# Reshaping a minibinder for an Aerococcus DUF669 protein

Our target is the DUF669 domain-containing protein from Aerococcus christensenii.

Target sequence: MATLSELVNKTLENFDPKKDKIATQNNGLPTGQYDVVVNGVAFHVYESGYECISVDLKVIGGDYDGQHEFINWNVDPEYTTKSGEKFSEKYKGLFDKAIRTVLKFACVTEIDINSLNWTDQVELAESLQPAKGKQFVLSVTKEPNKNGKIYPDYEFISYDDEVPF

Starting binder: NYVDRNMSREQIERELEEIESQMEQLRNELSRMFWEGDDDKERKKEIDDLIEDLEVMYDEYMDVYDELQ

Predicted complex (target, then binder):
């Protein structure tokens, strides 16, 4: 049976009381690969006015069974940053990356990419609804940055690159 | 200003990627709050303010990066 001192020492391995919040924000899935099911896909407008497509992934099995991982994308060609820059024009590489991410998500959830509706994010989210209930492998990579902070990097992996089961 | 003009193209690219990751993480937390019905308005405001600061910083790094192109 672990002593309180042992439990505290384990906490301190991954917690800096001077920098980190008490809440476990951003302590989602550790580095690894997870079977996930798409629990939901929605267009959402946050209180700030920011609009995105939001995805709720639920882990199936393993030590993290039932845990949710939430991600979002902004593929609005008219999105303007706070400095007044049109994102799709000024930062073309990043905008293209977001589009590629949606396309990969569609592929691993067995959606015909020609059925996606790119008119706006509302229509795109509607055309992504068939992803609900689909399963794939979520690869999570967490790497400390130069400031010691850890941010997840995601990859979507199909169970079968040629023929989904 | 915030950006050191002596930074290499590669150093700026790493800062841009880090800022992207920070904004993505913060927006993913807003997504969690949406899906789970967490209505902590003070926390949402804190996240929105952090994202706004990161967007300004990102644009400043991009301006310097464009000059190196």
């Amino acid at each position: 049976m672990a002593t309180l001192s042992e439990l505290v020492n384990k906490t301190l391995e991954n917690f800096d009381p001077k920098k980190d919040k008490i809440a476990t924000q951003n302590n989602g899935l550790p580095t690894g690969q997870y079977d996930v099911v798409v629990n939901g896909v929605a267009f959402h407008v946050y209180e700030s006015g920011y609009e995105c497509i939001s995805v709720d992934l639920k882990v199936i099995g393993g030590d993290y069974d039932g845990q949710h991982e939430f991600i979002n994308w902004n593929v609005d060609p008219e999105y303007t940053t706070k400095s007044g820059e049109k994102f799709s024009e000024k930062y073309k590489g990043l905008f293209d990356k977001a589009i590629r991410t949606v396309l990969k998500f569609a592929c691993v959830t067995e959606i015909d990419i020609n059925s996606l509706n790119w008119t706006d994010q509302v229509e795109l989210a509607e055309s992504l609804q068939p992803a609900k209930g689909k399963q794939f492998v979520l690869s999570v990579t967490k790497e400390p940055n130069k400031n010691g902070k850890i941010y997840p990097d995601y990859e979507f992996i199909s169970y079968d690159d040629e023929v989904p089961f | 200003n915030y950006v050191d003009r002596n930074m290499s193209r590669e150093q700026i690219e790493r800062e841009l990627e880090e800022i992207e990751s920070q904004m993505e993480q913060l927006r993913n937390e807003l997504s969690r709050m949406f899906w789970e019905g967490d209505d902590d308005k003070e926390r949402k405001k804190e996240i929105d303010d952090l994202i706004e600061d990161l967007e300004v910083m990102y644009d400043e790094y991009m301006d310097v990066y464009d000059e190196l192109q």

Every structure and outcome here is a computed prediction, and none has been checked by experiment.

## 1. Arg27→Leu and Trp35→His

We begin with two mutations on the binder's first helix, Arg27→Leu and Trp35→His, and predicted binding is far weaker. In the starting design, our baseline, Arg27 meets the target's Tyr50, Asn72 and Tyr79, while Trp35 lies across the target's strands. The variant cannot be placed reliably, and we cannot apportion the blame.

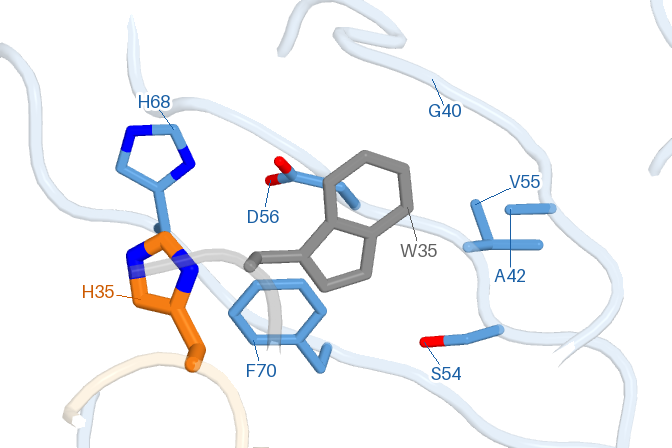
Trp35→His near target Ala42, Ser54 and Phe70, with the old side chain gray, the new one orange and target residues blue. Each close-up shows one of several predicted models, with close polar atoms joined by dashes; some don't hold up in repeat predictions, and the text doesn't count them.

## 2. Trp35→His

Now take Trp35→His alone: it too ranks far lower. The tryptophan covers the target's Gly40, Val41, Ala42, Asp56 and Phe70 and hydrogen-bonds to Ser54. Histidine is enough to leave the binding mode uncertain, probably because its smaller, more polar ring cannot cover so broad a patch.

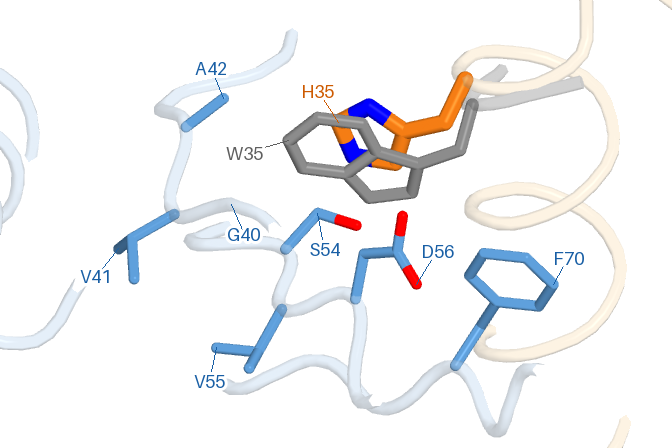
Trp35→His laid onto the earlier pose, among target Gly40, Ala42, Ser54 and Phe70.

## 3. Asn28→Glu and Glu55→Arg

With Asn28→Glu and Glu55→Arg, the modelled interface deteriorates sharply. In the baseline, Asn28 hydrogen-bonds to the target backbone at Phe70 and Asn72, and binder Glu55 to target Tyr79 and the Lys82 backbone. A longer, charged residue may fit poorly against that strand, but we have no dependable structure to check.

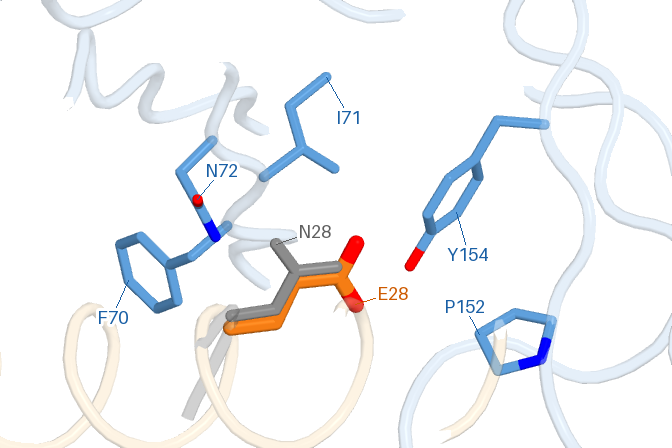
Asn28→Glu laid onto the earlier pose, beside target Phe70, Ile71 and Asn72.

## 4. Glu18→Asn and Phe34→Tyr

Pairing Glu18→Asn with Phe34→Tyr is predicted to impair binding. Before the change, Glu18 hydrogen-bonds to target Asn145, and Phe34 rests against target Ala42 and His44. The variant drops a charge and adds a hydroxyl, but its placement is too uncertain to say which matters.

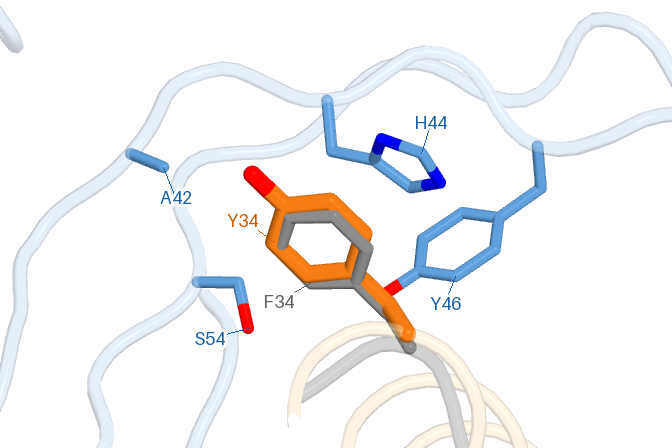
Phe34→Tyr beside target Ala42, His44 and Tyr46.

## 5. Arg27→Tyr

Next comes Arg27→Tyr, and this variant is predicted to bind better. Tyrosine keeps the contact with target Tyr50 and the backbone hydrogen bond to Asn72, though the bond to Tyr79 goes. Nearby, binder Met23 and Glu24 settle against target Tyr91 and Leu94, respectively. Closer packing plausibly outweighs the polar contacts lost here and on the second helix. Tyr27 enters the baseline.

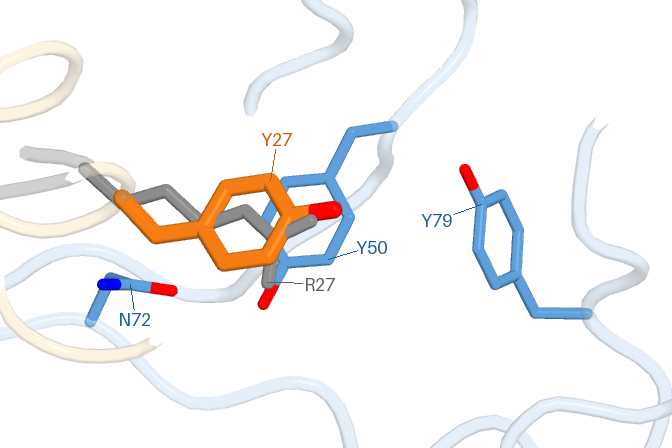
Arg27→Tyr with target Tyr50, Asn72 and Tyr79.

## 6. Glu18→Arg and Glu36→Pro

Add Glu18→Arg and Glu36→Pro, and the design ranks far lower. In the baseline, Glu18 hydrogen-bonds to target Asn147 and Tyr151, and Glu36 touches target Phe70. With no trustworthy placement, we can only infer causes: arginine brings positive charge toward a lysine-bearing loop, and proline may distort the end of the helix.

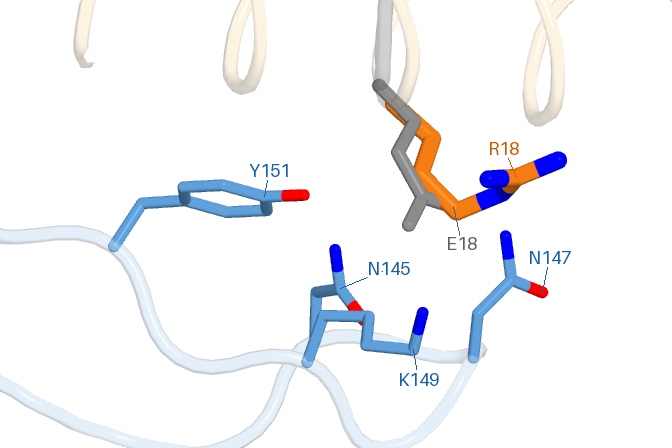
Glu18→Arg laid onto the earlier pose, near target Asn147, Lys149 and Tyr151.

## 7. Glu24→His and Glu55→Trp

Predicted binding is weaker with Glu24→His and Glu55→Trp. The tryptophan does lie against target Phe87 and Tyr91, where glutamate hardly reached the surface. But the binder shifts, and position 24 trades target Leu94 and a salt bridge with Lys97 for contact with Pro152. The new aromatic packing apparently does not repay those losses.

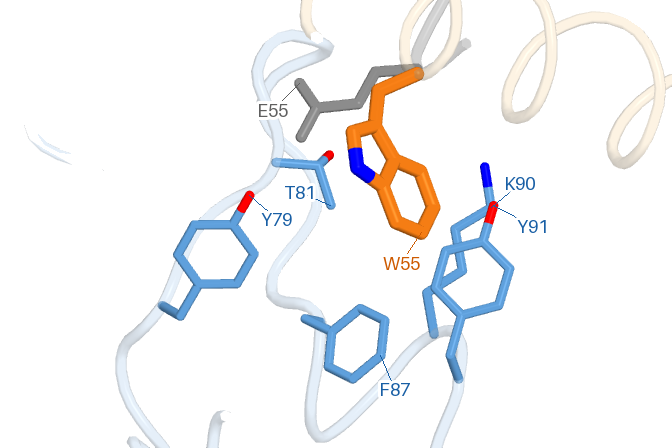
Glu55→Trp near target Phe87, Lys90 and Tyr91.

## 8. Leu30→Met and Trp35→Asn

The variant carrying Leu30→Met and Trp35→Asn is predicted to bind far worse. Baseline Leu30 leans on target Tyr46, close to the patch under the binder's tryptophan. The new contacts are uncertain, but asparagine is the likelier culprit, since it offers even less surface than histidine did.

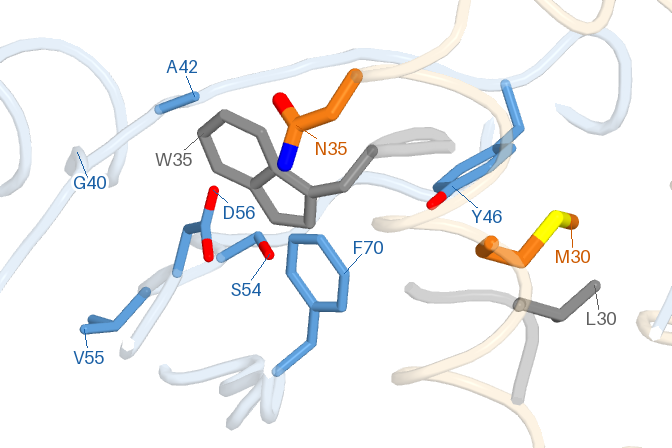
Trp35→Asn and Leu30→Met with target Ala42, Tyr46, Ser54 and Phe70.

## 9. Tyr27→Trp and Trp35→Phe

What about exchanging one aromatic for another, with Tyr27→Trp and Trp35→Phe? The modelled interface deteriorates badly, and no convincing arrangement emerges. Phenylalanine may be too small for the patch between target Gly40 and Phe70, or tryptophan too bulky beside target Tyr50, or both.

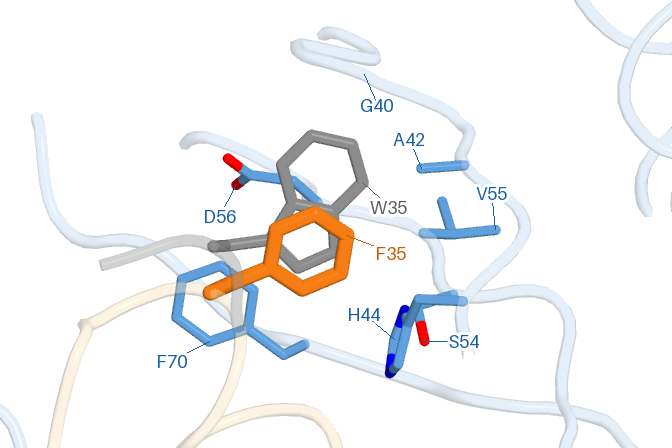
Trp35→Phe among target Gly40, Ala42, Ser54 and Phe70.

## 10. Glu55→Met

On the second helix, Glu55→Met ranks lower than the baseline. Both side chains only graze the target around Thr81 and Tyr91, so local contacts explain little. The cost may lie elsewhere, as binder Met23 and Glu24 lose their packing against target Tyr91 and Leu94.

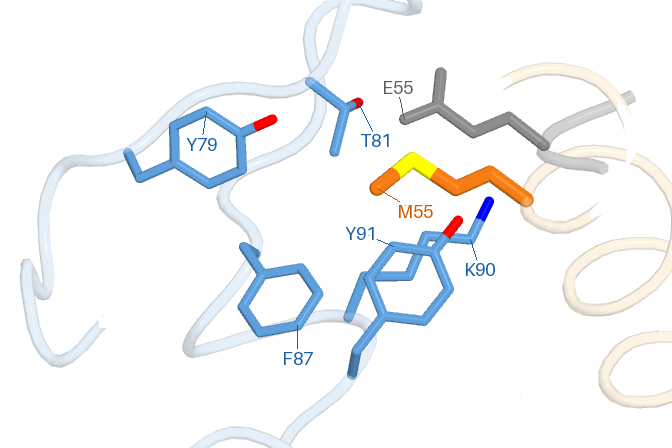
Glu55→Met near target Thr81, Phe87 and Tyr91.

## 11. Tyr27→Trp and Arg32→Leu

Together, Tyr27→Trp and Arg32→Leu are predicted to impair binding severely. The original residues sit against target Tyr50 and Phe70, respectively, and their replacements cannot be located with confidence. Both variants with Trp27 have now fared badly, although each carries a second mutation that could be responsible.

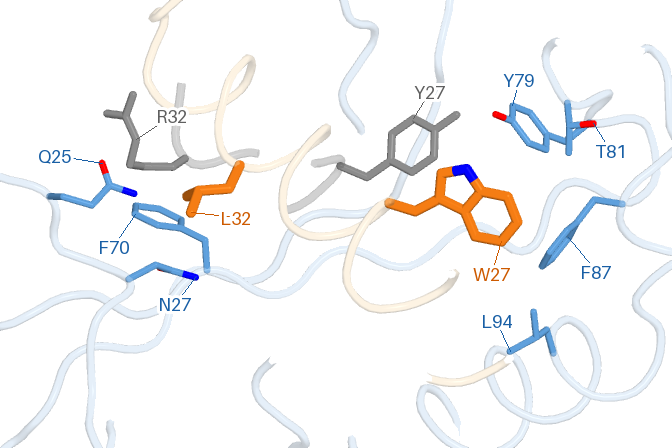
Tyr27→Trp and Arg32→Leu with target Phe70, Tyr79, Phe87 and Leu94.

## 12. Glu24→Asn and Phe34→Tyr

With Glu24→Asn and Phe34→Tyr, predicted binding is much weaker. The complex is poorly defined, but neutral asparagine cannot keep the salt bridge to target Lys97, and tyrosine's hydroxyl may be awkward near target Ala42 and His44. Again, the two effects cannot be separated.

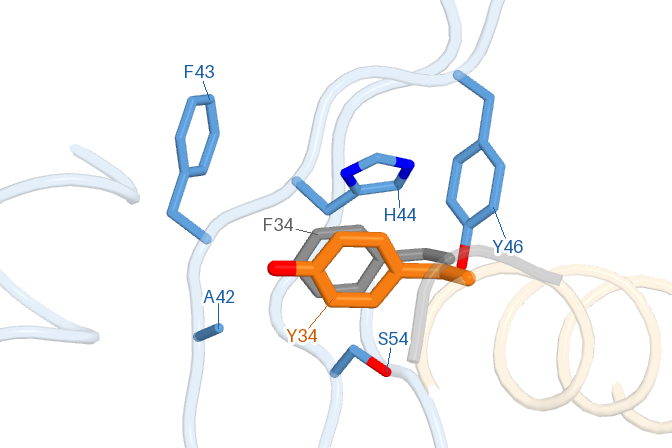
Phe34→Tyr among target Ala42, His44, Tyr46 and Ser54.

## 13. Asp48→Phe and Asp53→Leu

Two mutations on the second helix, Asp48→Phe and Asp53→Leu, are predicted to improve binding. Where Asp48 just brushed target Ser48, phenylalanine nestles against Tyr46, Ser48 and Tyr50. Binder Leu53 merely skims target Leu7, so the aromatic packing is the likelier contributor, though it is not tested alone. Both mutations join the baseline.

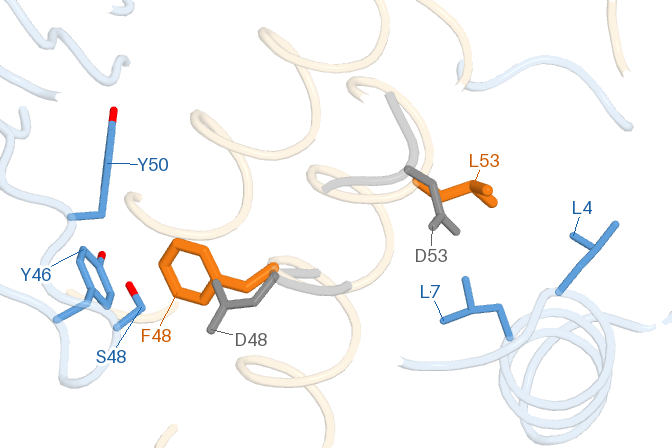
Asp48→Phe and Asp53→Leu with target Leu7, Tyr46, Ser48 and Tyr50.

## 14. Glu20→Ile

Back on the first helix, Glu20→Ile leaves predicted binding about the same. Isoleucine keeps the contact with target Leu94 and adds Tyr91. That looks like a sensible hydrophobic match, yet it brings no clear benefit, and the baseline retains Glu20.

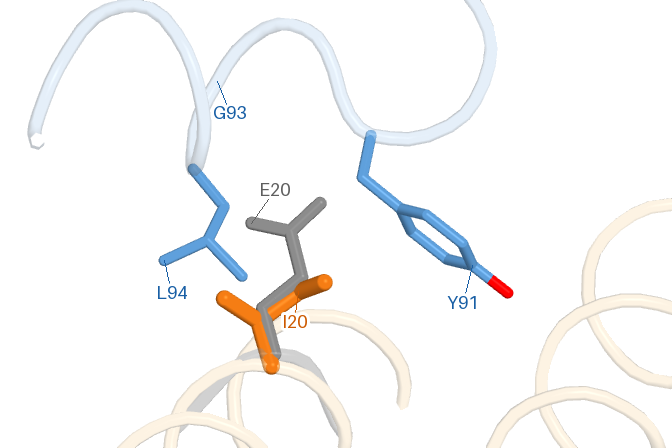
Glu20→Ile beside target Tyr91, Gly93 and Leu94.

## 15. Arg14→Gln and Glu18→Asp

Now consider Arg14→Gln with Glu18→Asp: the modelled interface improves. Gln14 lies against target Lys146 and Asn147, which arginine scarcely reached. Binder Asp18 keeps the salt bridge to target Lys149 and exchanges a hydrogen bond to Tyr151 for bonds to Asn145 and Asn147. Less positive charge and a shorter acid may both suit this loop, and we carry the pair forward.

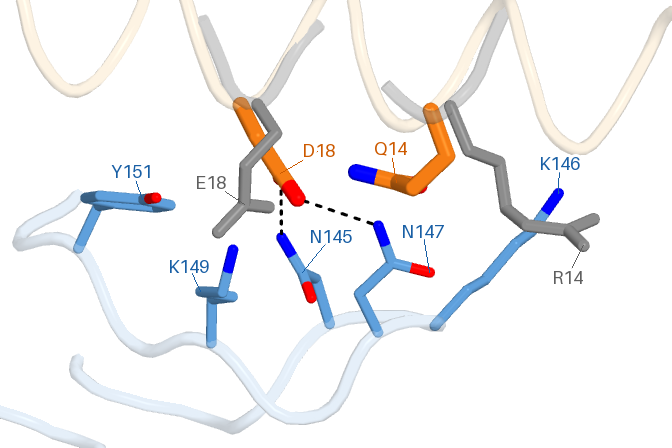
Glu18→Asp and Arg14→Gln with target Asn145, Lys146, Asn147, Lys149 and Tyr151.

## 16. Arg43→Leu

The Arg43→Leu variant ranks about level with the baseline. Arginine has no consistent partner on the target, whereas leucine reaches target Phe15 as the binder shifts. Once more an added hydrophobic contact yields no evident gain, so Arg43 stays.

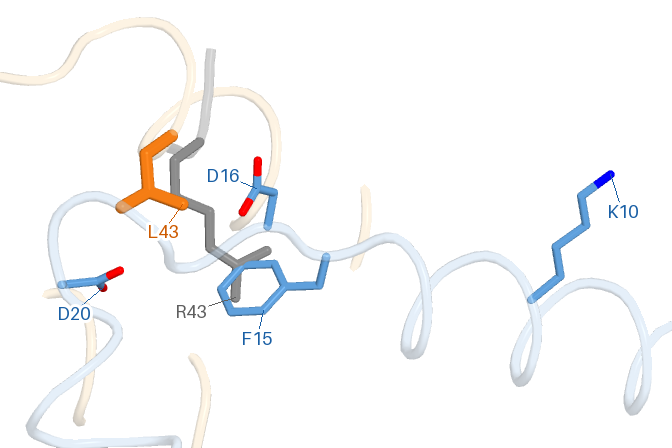
Arg43→Leu near target Lys10, Phe15 and Asp16.

## 17. Trp35→His and Glu52→Asp

Combine Trp35→His with Glu52→Asp, and the design is predicted to bind worse. This time we can see what histidine does: it touches target Ser54, Asp56 and Phe70 but leaves Gly40, Val41, Ala42 and Val55 behind. Binder Asp52 keeps the salt bridge to target Lys82 while losing the packing there. Given histidine's earlier result alone, lost coverage at position 35 probably contributes.

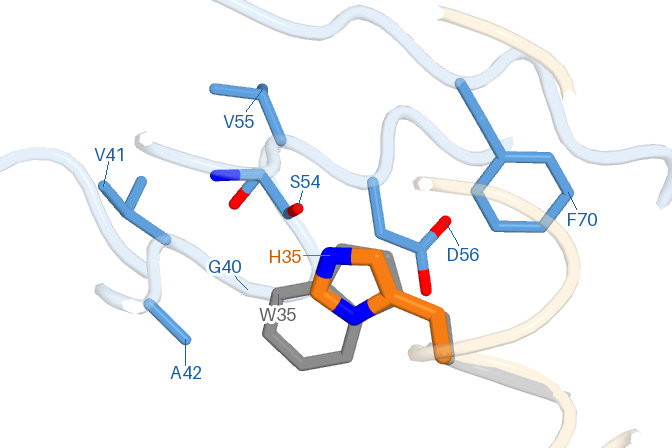
Trp35→His among target Gly40, Val41, Ala42, Ser54 and Phe70.

## 18. Ser31→Asp and Leu53→Gln

Predicted binding is far weaker with Ser31→Asp and Leu53→Gln. Position 53 has no lasting target contact before or after. Aspartate keeps serine's hydrogen bonds to target Ser54 and Asn72 and adds Tyr46, but loses Phe70 and the Ile71 backbone. Binder Tyr27, Asn28 and Leu30 also lose contacts. Burying a charge here may cost more than the new bonds return, though losing Leu53 could also matter.

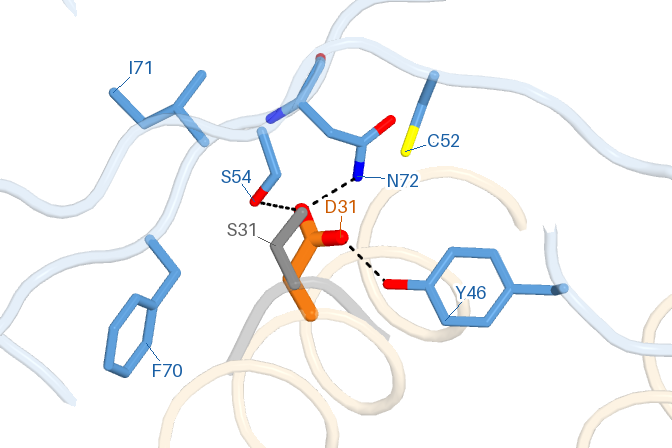
Ser31→Asp among target Tyr46, Ser54, Phe70 and Asn72.

## What this target wants from a binder

The best design carries Arg14→Gln, Glu18→Asp, Arg27→Tyr, Asp48→Phe and Asp53→Leu. It is predicted to bind far better than the starting binder, with a confidently modelled interface.

Final binder: NYVDRNMSREQIEQELEDIESQMEQLYNELSRMFWEGDDDKERKKEIFDLIELLEVMYDEYMDVYDELQ

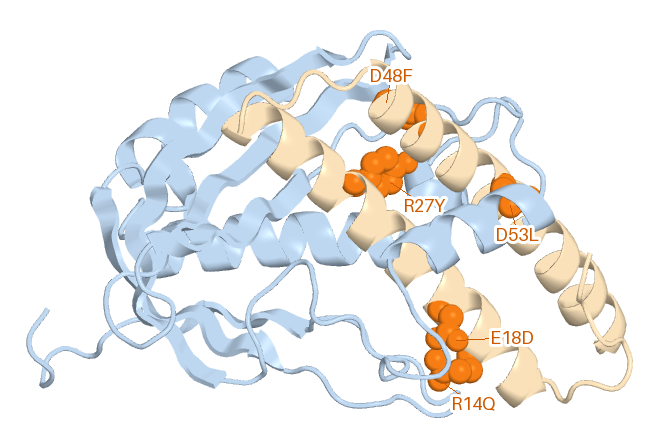
The final complex, with the target pale blue, the binder pale orange and side chains that differ from the start as orange spheres.

The predictions favor a first helix anchored on the target's strands by Trp35, for which every variant with a smaller residue ranks lower. Around it they favor binder Phe34 and Leu30 for packing, tyrosine at 27 against target Tyr50, and the compact, neutral hydrogen-bonding residues Asn28 and Ser31. Apart from positions 27 and 35, this evidence comes from paired mutations.

Farther out, they favor a neutral glutamine at 14 with a short acid at 18, facing the target loop from Asn145 to Tyr151, and keeping Glu24 opposite target Lys97. On the second helix, they favor phenylalanine at 48 against target Tyr46 and Tyr50, introduced together with Leu53, and keeping glutamate at 55.

The modelled results argue against shrinking position 35 and, more tentatively, against acids at 28 or 31, tryptophan at 27, tyrosine at 34, arginine at 18 and proline at 36. Extra contacts alone are not enough: the predictions favor those that leave the central packing intact.